The target is a bacterial reactive intermediate/imine deaminase, an enzyme that breaks down reactive by-products of amino acid metabolism. The site we are looking at spans the sides of two helices, the loops that follow them and the end of the chain.

Here is the target: MPKEVIKTGKAASGKVPLSQAIRAGGWLFCSGQLPIDPKTGELVPGGVAEQTRRVLENLKAVCEAGGTSLQNAVKVTILMQDLAELQEMNKVFEEYFGVVDPPARTTFQASKIIAGAKLEIELQAFIP

And here is our starting minibinder, 64 residues in two helices: SEERERLEAAYRAEKDNFTEQTRKFRKELEKNGDKSPELEQAARQFQRESKRRIIELVLRIRAA

This is the structural model for those sequences.
């Protein structure tokens, strides 16, 4: 099957040459999501915890539009502005993914994240 | 259809419940200094069952 572009108004989007996700071969490949409120197009206020929740809500919406869920994520990549905030981010991450069978994960500090965001997350999910 | 709408509502509810309960378990574990094997076991069991139900709902929605 060819690739299918996934689009939803319930996650952040922009006027750049990217898709929120691509569905192909039983897999969903999600673009990185920023902690941008899809209703306003603006970065959410608050610290890393609030921004992590917004990012994960955006990814949850993209997964739903792609016919899957965050619980089917197989690999997650996390870009952070400051790794000193890792533990606080992890607490929110655990609220969404739990401790049983969590996805594979890479986390690293980025020199700069778009819009001055504290983090950005991308993922790949199995479509059951 | 009415069945698909019910399944989608149940799916959203189960996902929200997973997040809410996982947060509650973690907060309770922190109050006990991470020294409650019973609470850890309950949290893990809840997560296994909730993840299973989420996957089943996705499959049922796709079939409807």
């Amino acid at each position: 099957m060819p690739k299918e572009v996934i689009k939803t108004g319930k996650a952040a989007s922009g006027k750049v040459p990217l898709s929120q996700a691509i569905r192909a071969g039983g897999w969903l490949f999600c673009s990185g999501q920023l902690p941008i409120d899809p209703k306003t197009g603006e970065l959410v206020p608050g610290g890393v915890a609030e921004q992590t929740r917004r990012v994960l809500e955006n990814l949850k919406a993209v997964c739903e539009a792609g016919g899957t869920s965050l619980q089917n994520a197989v690999k997650v990549t996390i870009l952070m502005q400051d790794l000193a905030e890792l533990q606080e981010m992890n607490k929110v991450f655990e609220e969404y993914f739990g401790v049983v069978d969590p996805p594979a994960r890479t986390t690293f500090q980025a020199s700069k994240i778009i819009a001055g965001a504290k983090l950005e997350i991308e993922l790949q999910a199995f479509i059951p | 259809s009415e069945e698909r709408e019910r399944l989608e509502a149940a799916y959203r509810a189960e996902k929200d419940n997973f997040t809410e309960q996982t947060r509650k378990f973690r907060k309770e574990l922190e109050k006990n200094g991470d020294k409650s094997p019973e609470l850890e076991q309950a949290a893990r069991q809840f997560q296994r069952e909730s993840k299973r139900r989420i996957i089943e709902l996705v499959l049922r929605i796709r079939a409807a």

The target's helices present charged residues, including Lys60, Glu64 and Glu95, while its loops offer Gln71, the stretch from Gly98 to Asp101, and Pro128. All the structures and outcomes here come from computation, and none has been measured in the laboratory. Each trial modifies the working design, meaning the best so far. The first working design has no reliable placement on the target.

## Trial 1: R26K

We begin with R26K, and predicted binding is weaker. This exchanges one positive side chain for another in the binder's first helix. Neither version settles on the target, so we have no contacts to explain the difference.

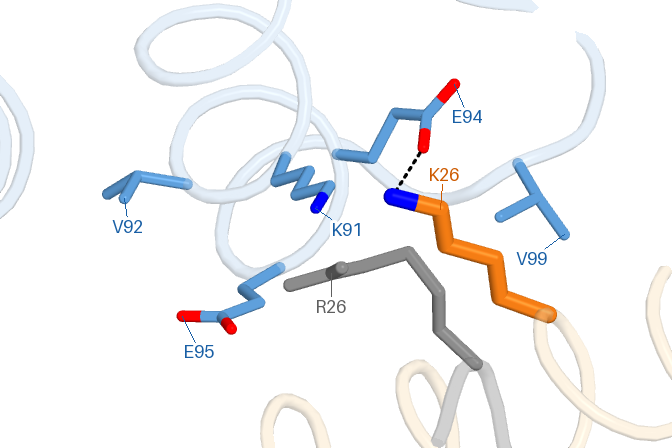
R26K near the target's Lys91, Glu94 and Glu95, with the old side chain gray, the new one orange and target residues blue, as in all close-ups. Each close-up shows one of several predicted models, with close polar atoms joined by dashes; the description keeps to bonds found in a majority of the models.

## Trial 2: Y11R/K15L/F18L

Y11R/K15L/F18L scores below the starting design. The first helix gives up two aromatic rings and has a positive charge moved along it. The placement remains uncertain, and we cannot separate the three effects.

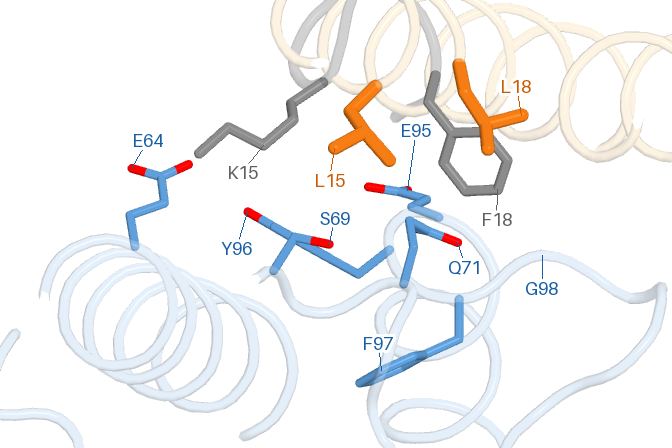
K15L and F18L, with the target's Glu64, Gln71 and Tyr96.

## Trial 3: L59Q

With L59Q, predicted affinity increases greatly. The binder now has a defined position, with Gln59 in its second helix resting against the target's Pro128. That contact alone hardly explains the gain; perhaps removing a hydrophobic leucine discourages competing arrangements. We carry L59Q forward.

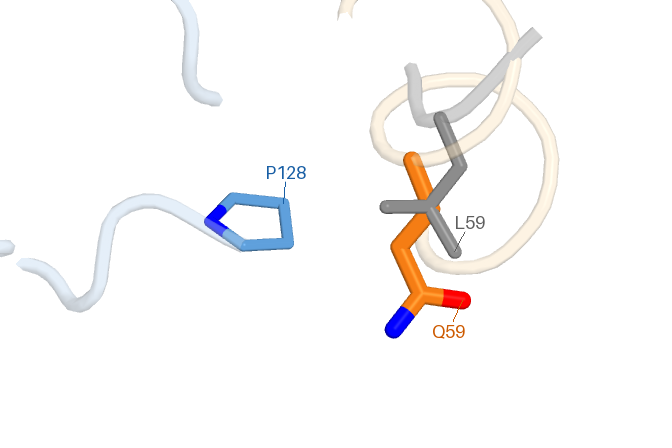
L59Q beside the target's Pro128.

## Trial 4: I55R

Next is I55R, which scores far below the working design. Ile55, in the second helix, only grazes the target's Gln71 and Asn72, yet with arginine the binder loses its defined position. A long, charged side chain seems hard to accommodate in this design, though such light contacts do not tell us why.

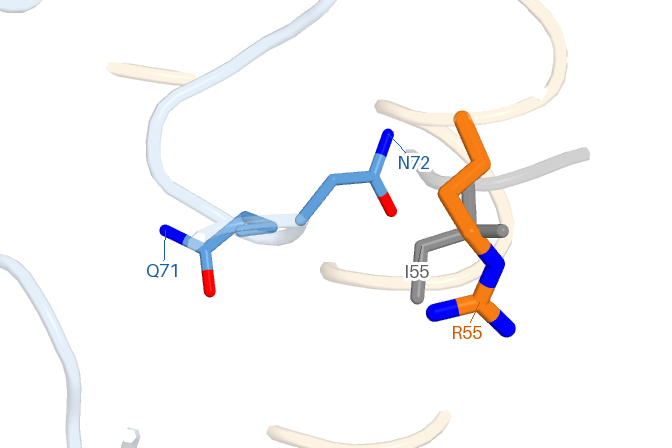
I55R near the target's Gln71 and Asn72.

## Trial 5: K15M/I54F/R62E

K15M/I54F/R62E makes predicted binding much weaker. The binder's Lys15 had a salt bridge to the target's Glu64, Ile54 lay against Gln71, and Arg62 hydrogen-bonded to the backbone of Pro128. Afterwards there is no reliable placement. Losing a charge, adding a bulky ring or reversing a charge could each be responsible.

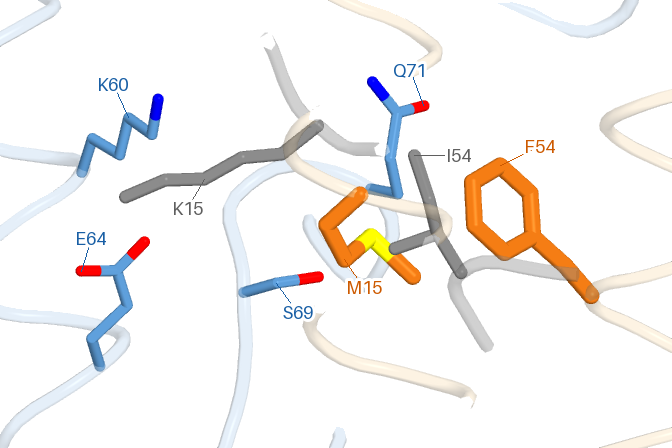
K15M and I54F, with the target's Lys60, Glu64 and Gln71.

## Trial 6: R48M

For R48M, predicted affinity decreases sharply. Arg48, in the second helix, lies against the target's Val100, and with methionine the complex is no longer well defined. Methionine should suit a valine neighbor, so we may suspect that arginine's charge matters, although its contacts here do not show that.

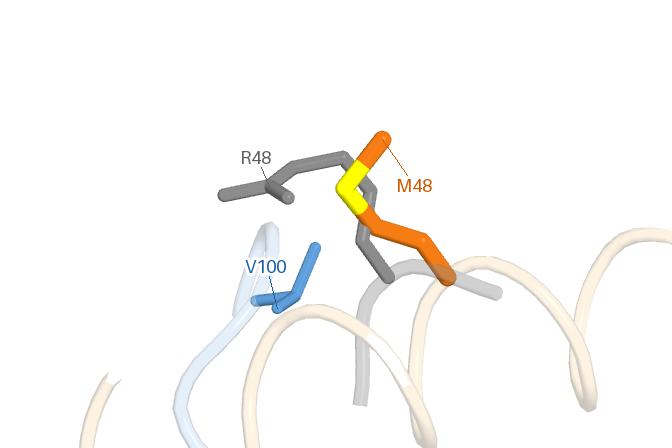
R48M beside the target's Val100.

## Trial 7: K15E/V58I

K15E/V58I scores above the working design. Lys15 paired with the target's Glu64 but also sat near the like charge of Lys60. Glu15 gives up that salt bridge, stays against Lys60 and hydrogen-bonds to Ser69, which plausibly suits this spot better.

In the second helix, Ile58 brings an extra carbon to the same neighbors, the target's Thr68 and Pro128. The binder's Tyr11 also shifts its hydrogen bond from Glu64 to the backbone of Thr68. We keep both substitutions, unable to divide the credit.

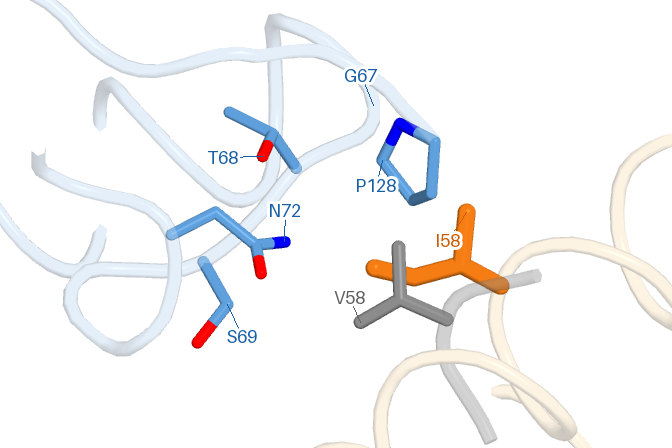
V58I with the target's Thr68 and Pro128.

## Trial 8: I55L

With I55L, predicted binding is weaker. Ile55 now touches the target's Pro128, and leucine does too, but the binder's neighboring Ile54 loses touch with Gln71. The side chains are isomers, so their different branching may shift how the second helix sits.

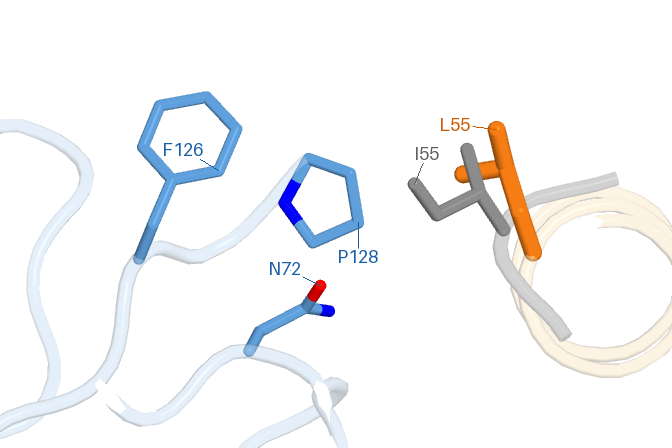
I55L near the target's Asn72 and Pro128.

## Trial 9: F18M/T19L/I54V

Predicted affinity for F18M/T19L/I54V decreases steeply. Phe18, in the first helix, reaches the target's Gln71, Tyr96, Phe97 and Gly98, whereas methionine retains only Gln71. The binder's Leu19 and Val54 keep their predecessors' partners. The missing ring is our likeliest explanation, though it is not tested alone.

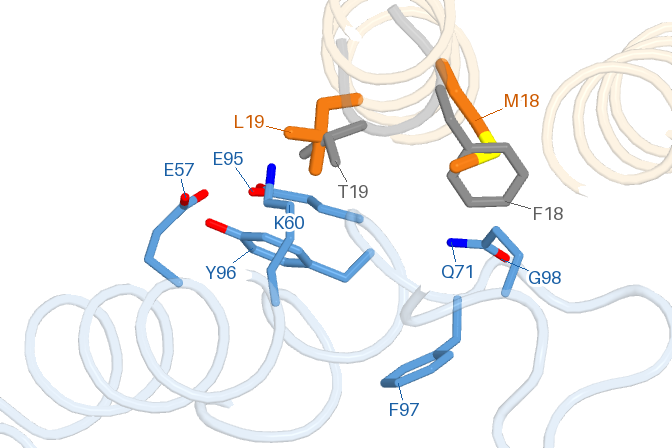
F18M and T19L, with the target's Gln71, Glu95, Tyr96 and Phe97.

## Trial 10: D16T

D16T scores well below the working design. Asp16, in the first helix, forms a salt bridge with the target's Lys60, while neutral threonine makes no lasting contact. The binder's Tyr11 and Glu15 also lose their hydrogen bonds to Thr68 and Ser69. This charge pair appears to hold that end of the helix in register.

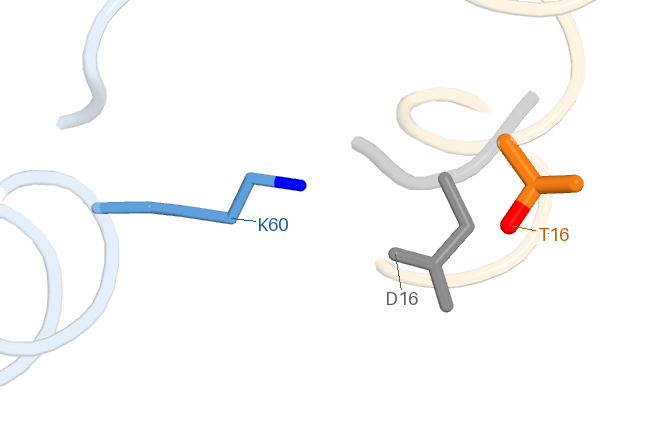
D16T beside the target's Lys60.

## Trial 11: F18Y/Q47M

For F18Y/Q47M, predicted binding is weaker. Tyr18 keeps most of the ring's contacts and adds a hydrogen bond to the backbone of the target's Phe97, but loses Gly98. In the second helix, Gln47 had hydrogen-bonded to the backbone of the target's Val99 and Val100. Met47 lies along that loop without those bonds, which may outweigh what tyrosine adds.

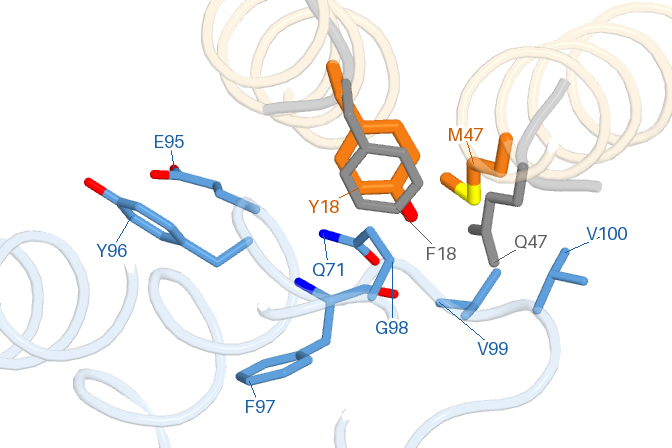
F18Y and Q47M, with the target's Gln71 and the stretch from Glu95 to Val100.

## Trial 12: F18N/Q47H

At the same positions, F18N/Q47H brings a large decrease in predicted affinity. Small, polar Asn18 touches only the target's Gln71, and His47 touches Val100 without glutamine's backbone hydrogen bonds. In this design's variants, losing the ring at 18 has gone with the larger setbacks, though always alongside other changes.

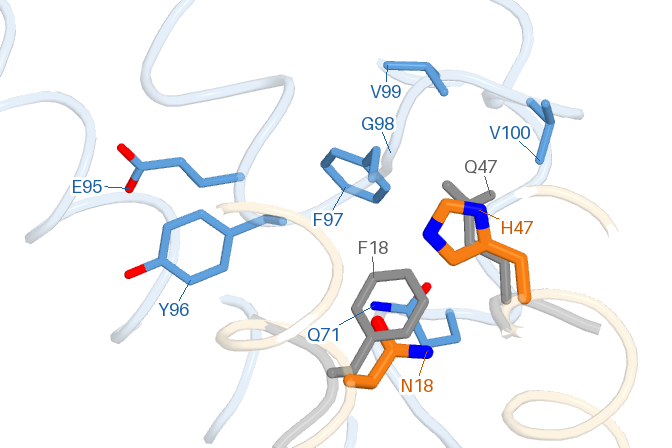
F18N and Q47H, with the target's Gln71, Tyr96, Phe97 and Val100.

## Trial 13: R12T/E40L

R12T/E40L scores below the working design. Arg12, in the first helix, forms a salt bridge with the target's Glu64, despite lying near Lys10. Glu40, in the second, merely brushes the target's Val100. Neither replacement holds a contact, and the salt bridge is probably the greater loss.

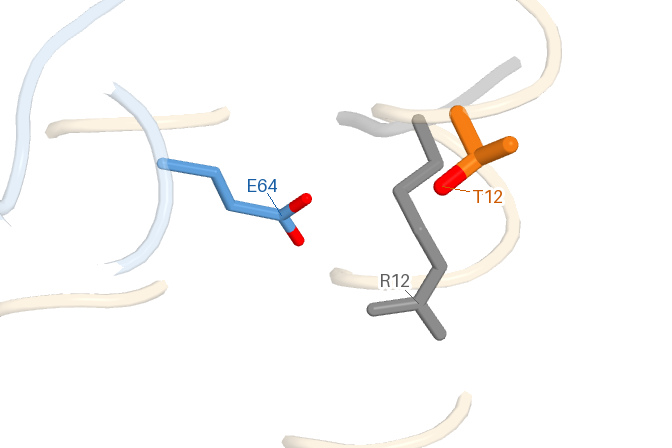
R12T beside the target's Glu64.

## Trial 14: T22S/K51R/I55R

With T22S/K51R/I55R, predicted binding is stronger. In the first helix, Ser22 stays against the target's Glu95 but lets go of Gly98. In the second, Lys51 simply rested on the target's Gln71, while Arg51 also hydrogen-bonds to it and to the backbone of Phe97. Arginine's extra donors offer a plausible reason for the gain.

Arg55 takes over isoleucine's contact with the target's Pro128. Recall that I55R alone fared badly in an earlier design, so its effect may depend on its surroundings, or its partners may offset a cost. All three substitutions go forward.

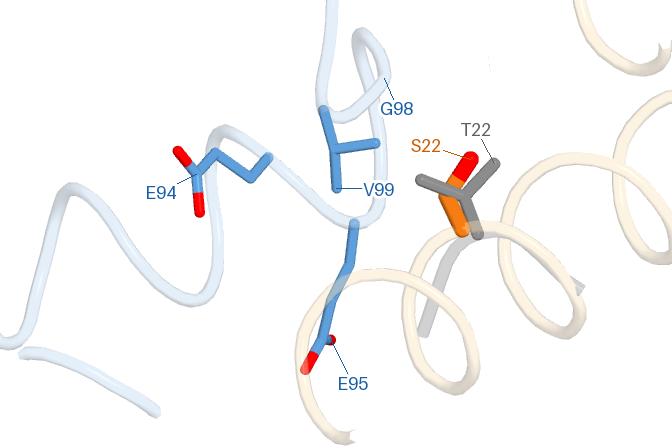
T22S near the target's Glu95 and Gly98.

## Trial 15: R12T/R26V/E56D

Predicted affinity decreases for R12T/R26V/E56D. Thr12 again forfeits the salt bridge to the target's Glu64. The binder's Arg26 had a salt bridge to Glu95 and a hydrogen bond to the backbone of Lys91, while short, nonpolar Val26 only touches Glu94. Binder position 56 has no lasting contact either way. New bonds from the binder's Arg48 and Arg51 apparently cannot compensate for the two lost arginines.

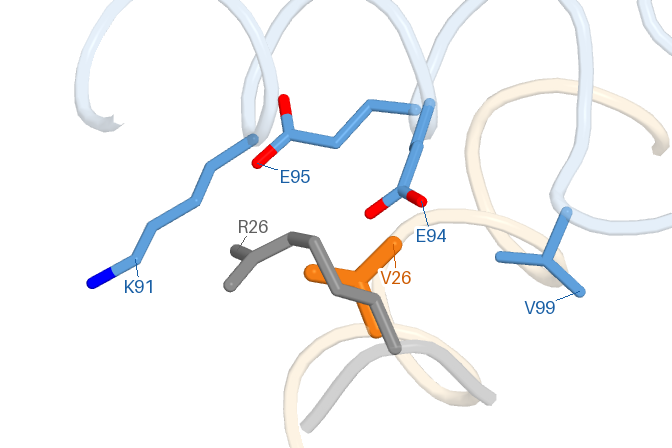
R26V with the target's Lys91, Glu94 and Glu95.

## Trial 16: E28Q/K31T

E28Q/K31T leaves predicted binding essentially unchanged. Neither of these first-helix positions holds a contact with the target before or after, which fits the result. The working design stays as it is.

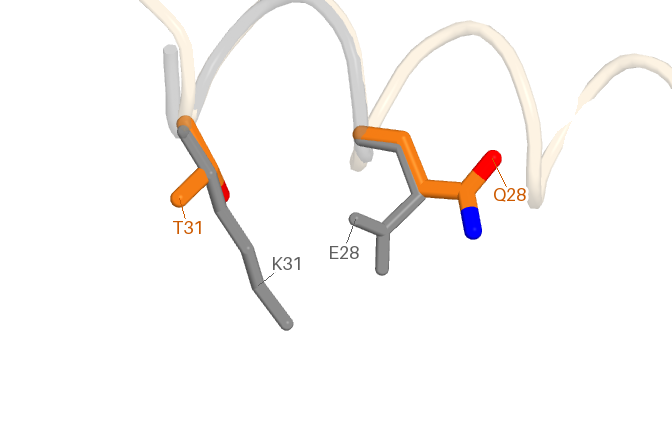
E28Q and K31T, with no target residue close enough to be drawn.

## What the target asks of a binder

The best design comes from trial 14 and carries K15E/T22S/K51R/I55R/V58I/L59Q. Its predicted binding is far stronger than at the start, and its interface is modelled with confidence.

Its sequence is: SEERERLEAAYRAEEDNFTEQSRKFRKELEKNGDKSPELEQAARQFQRESRRRIRELIQRIRAA

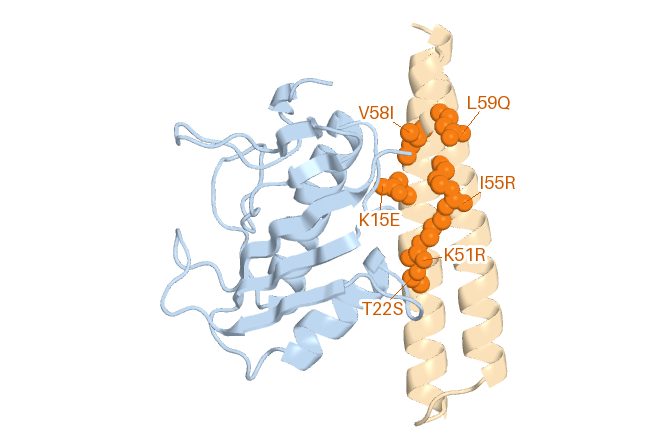
The final complex, with the target pale blue, the binder pale orange and side chains that differ from the start as orange spheres.

Along the binder's first helix, the predictions favor matched charges: Asp16 and Glu15 by the target's Lys60, Arg12 by Glu64, and Arg23 and Arg26 by Glu95. Between these groups, they favor phenylalanine at 18, lying against the target's Gln71 and residues 96 to 98.

Along the second helix, they favor hydrogen-bond donors that reach the target's backbone: Gln47 at Val99 and Val100, Arg51 at Phe97, and Arg62 at Pro128. Aliphatic side chains fit at binder positions 54 and 58, against the target's Gln71, Thr68 and Pro128. Glutamine is preferred to leucine at 59, although it has no lasting contact in the final complex.

The predictions argue against neutralizing the binder's Asp16 or Arg48 and, less directly, against removing the ring at 18, the amide at 47 or the arginines at 12 and 26. Position 55 calls for care in each new setting, while 28 and 31 appear to leave some freedom.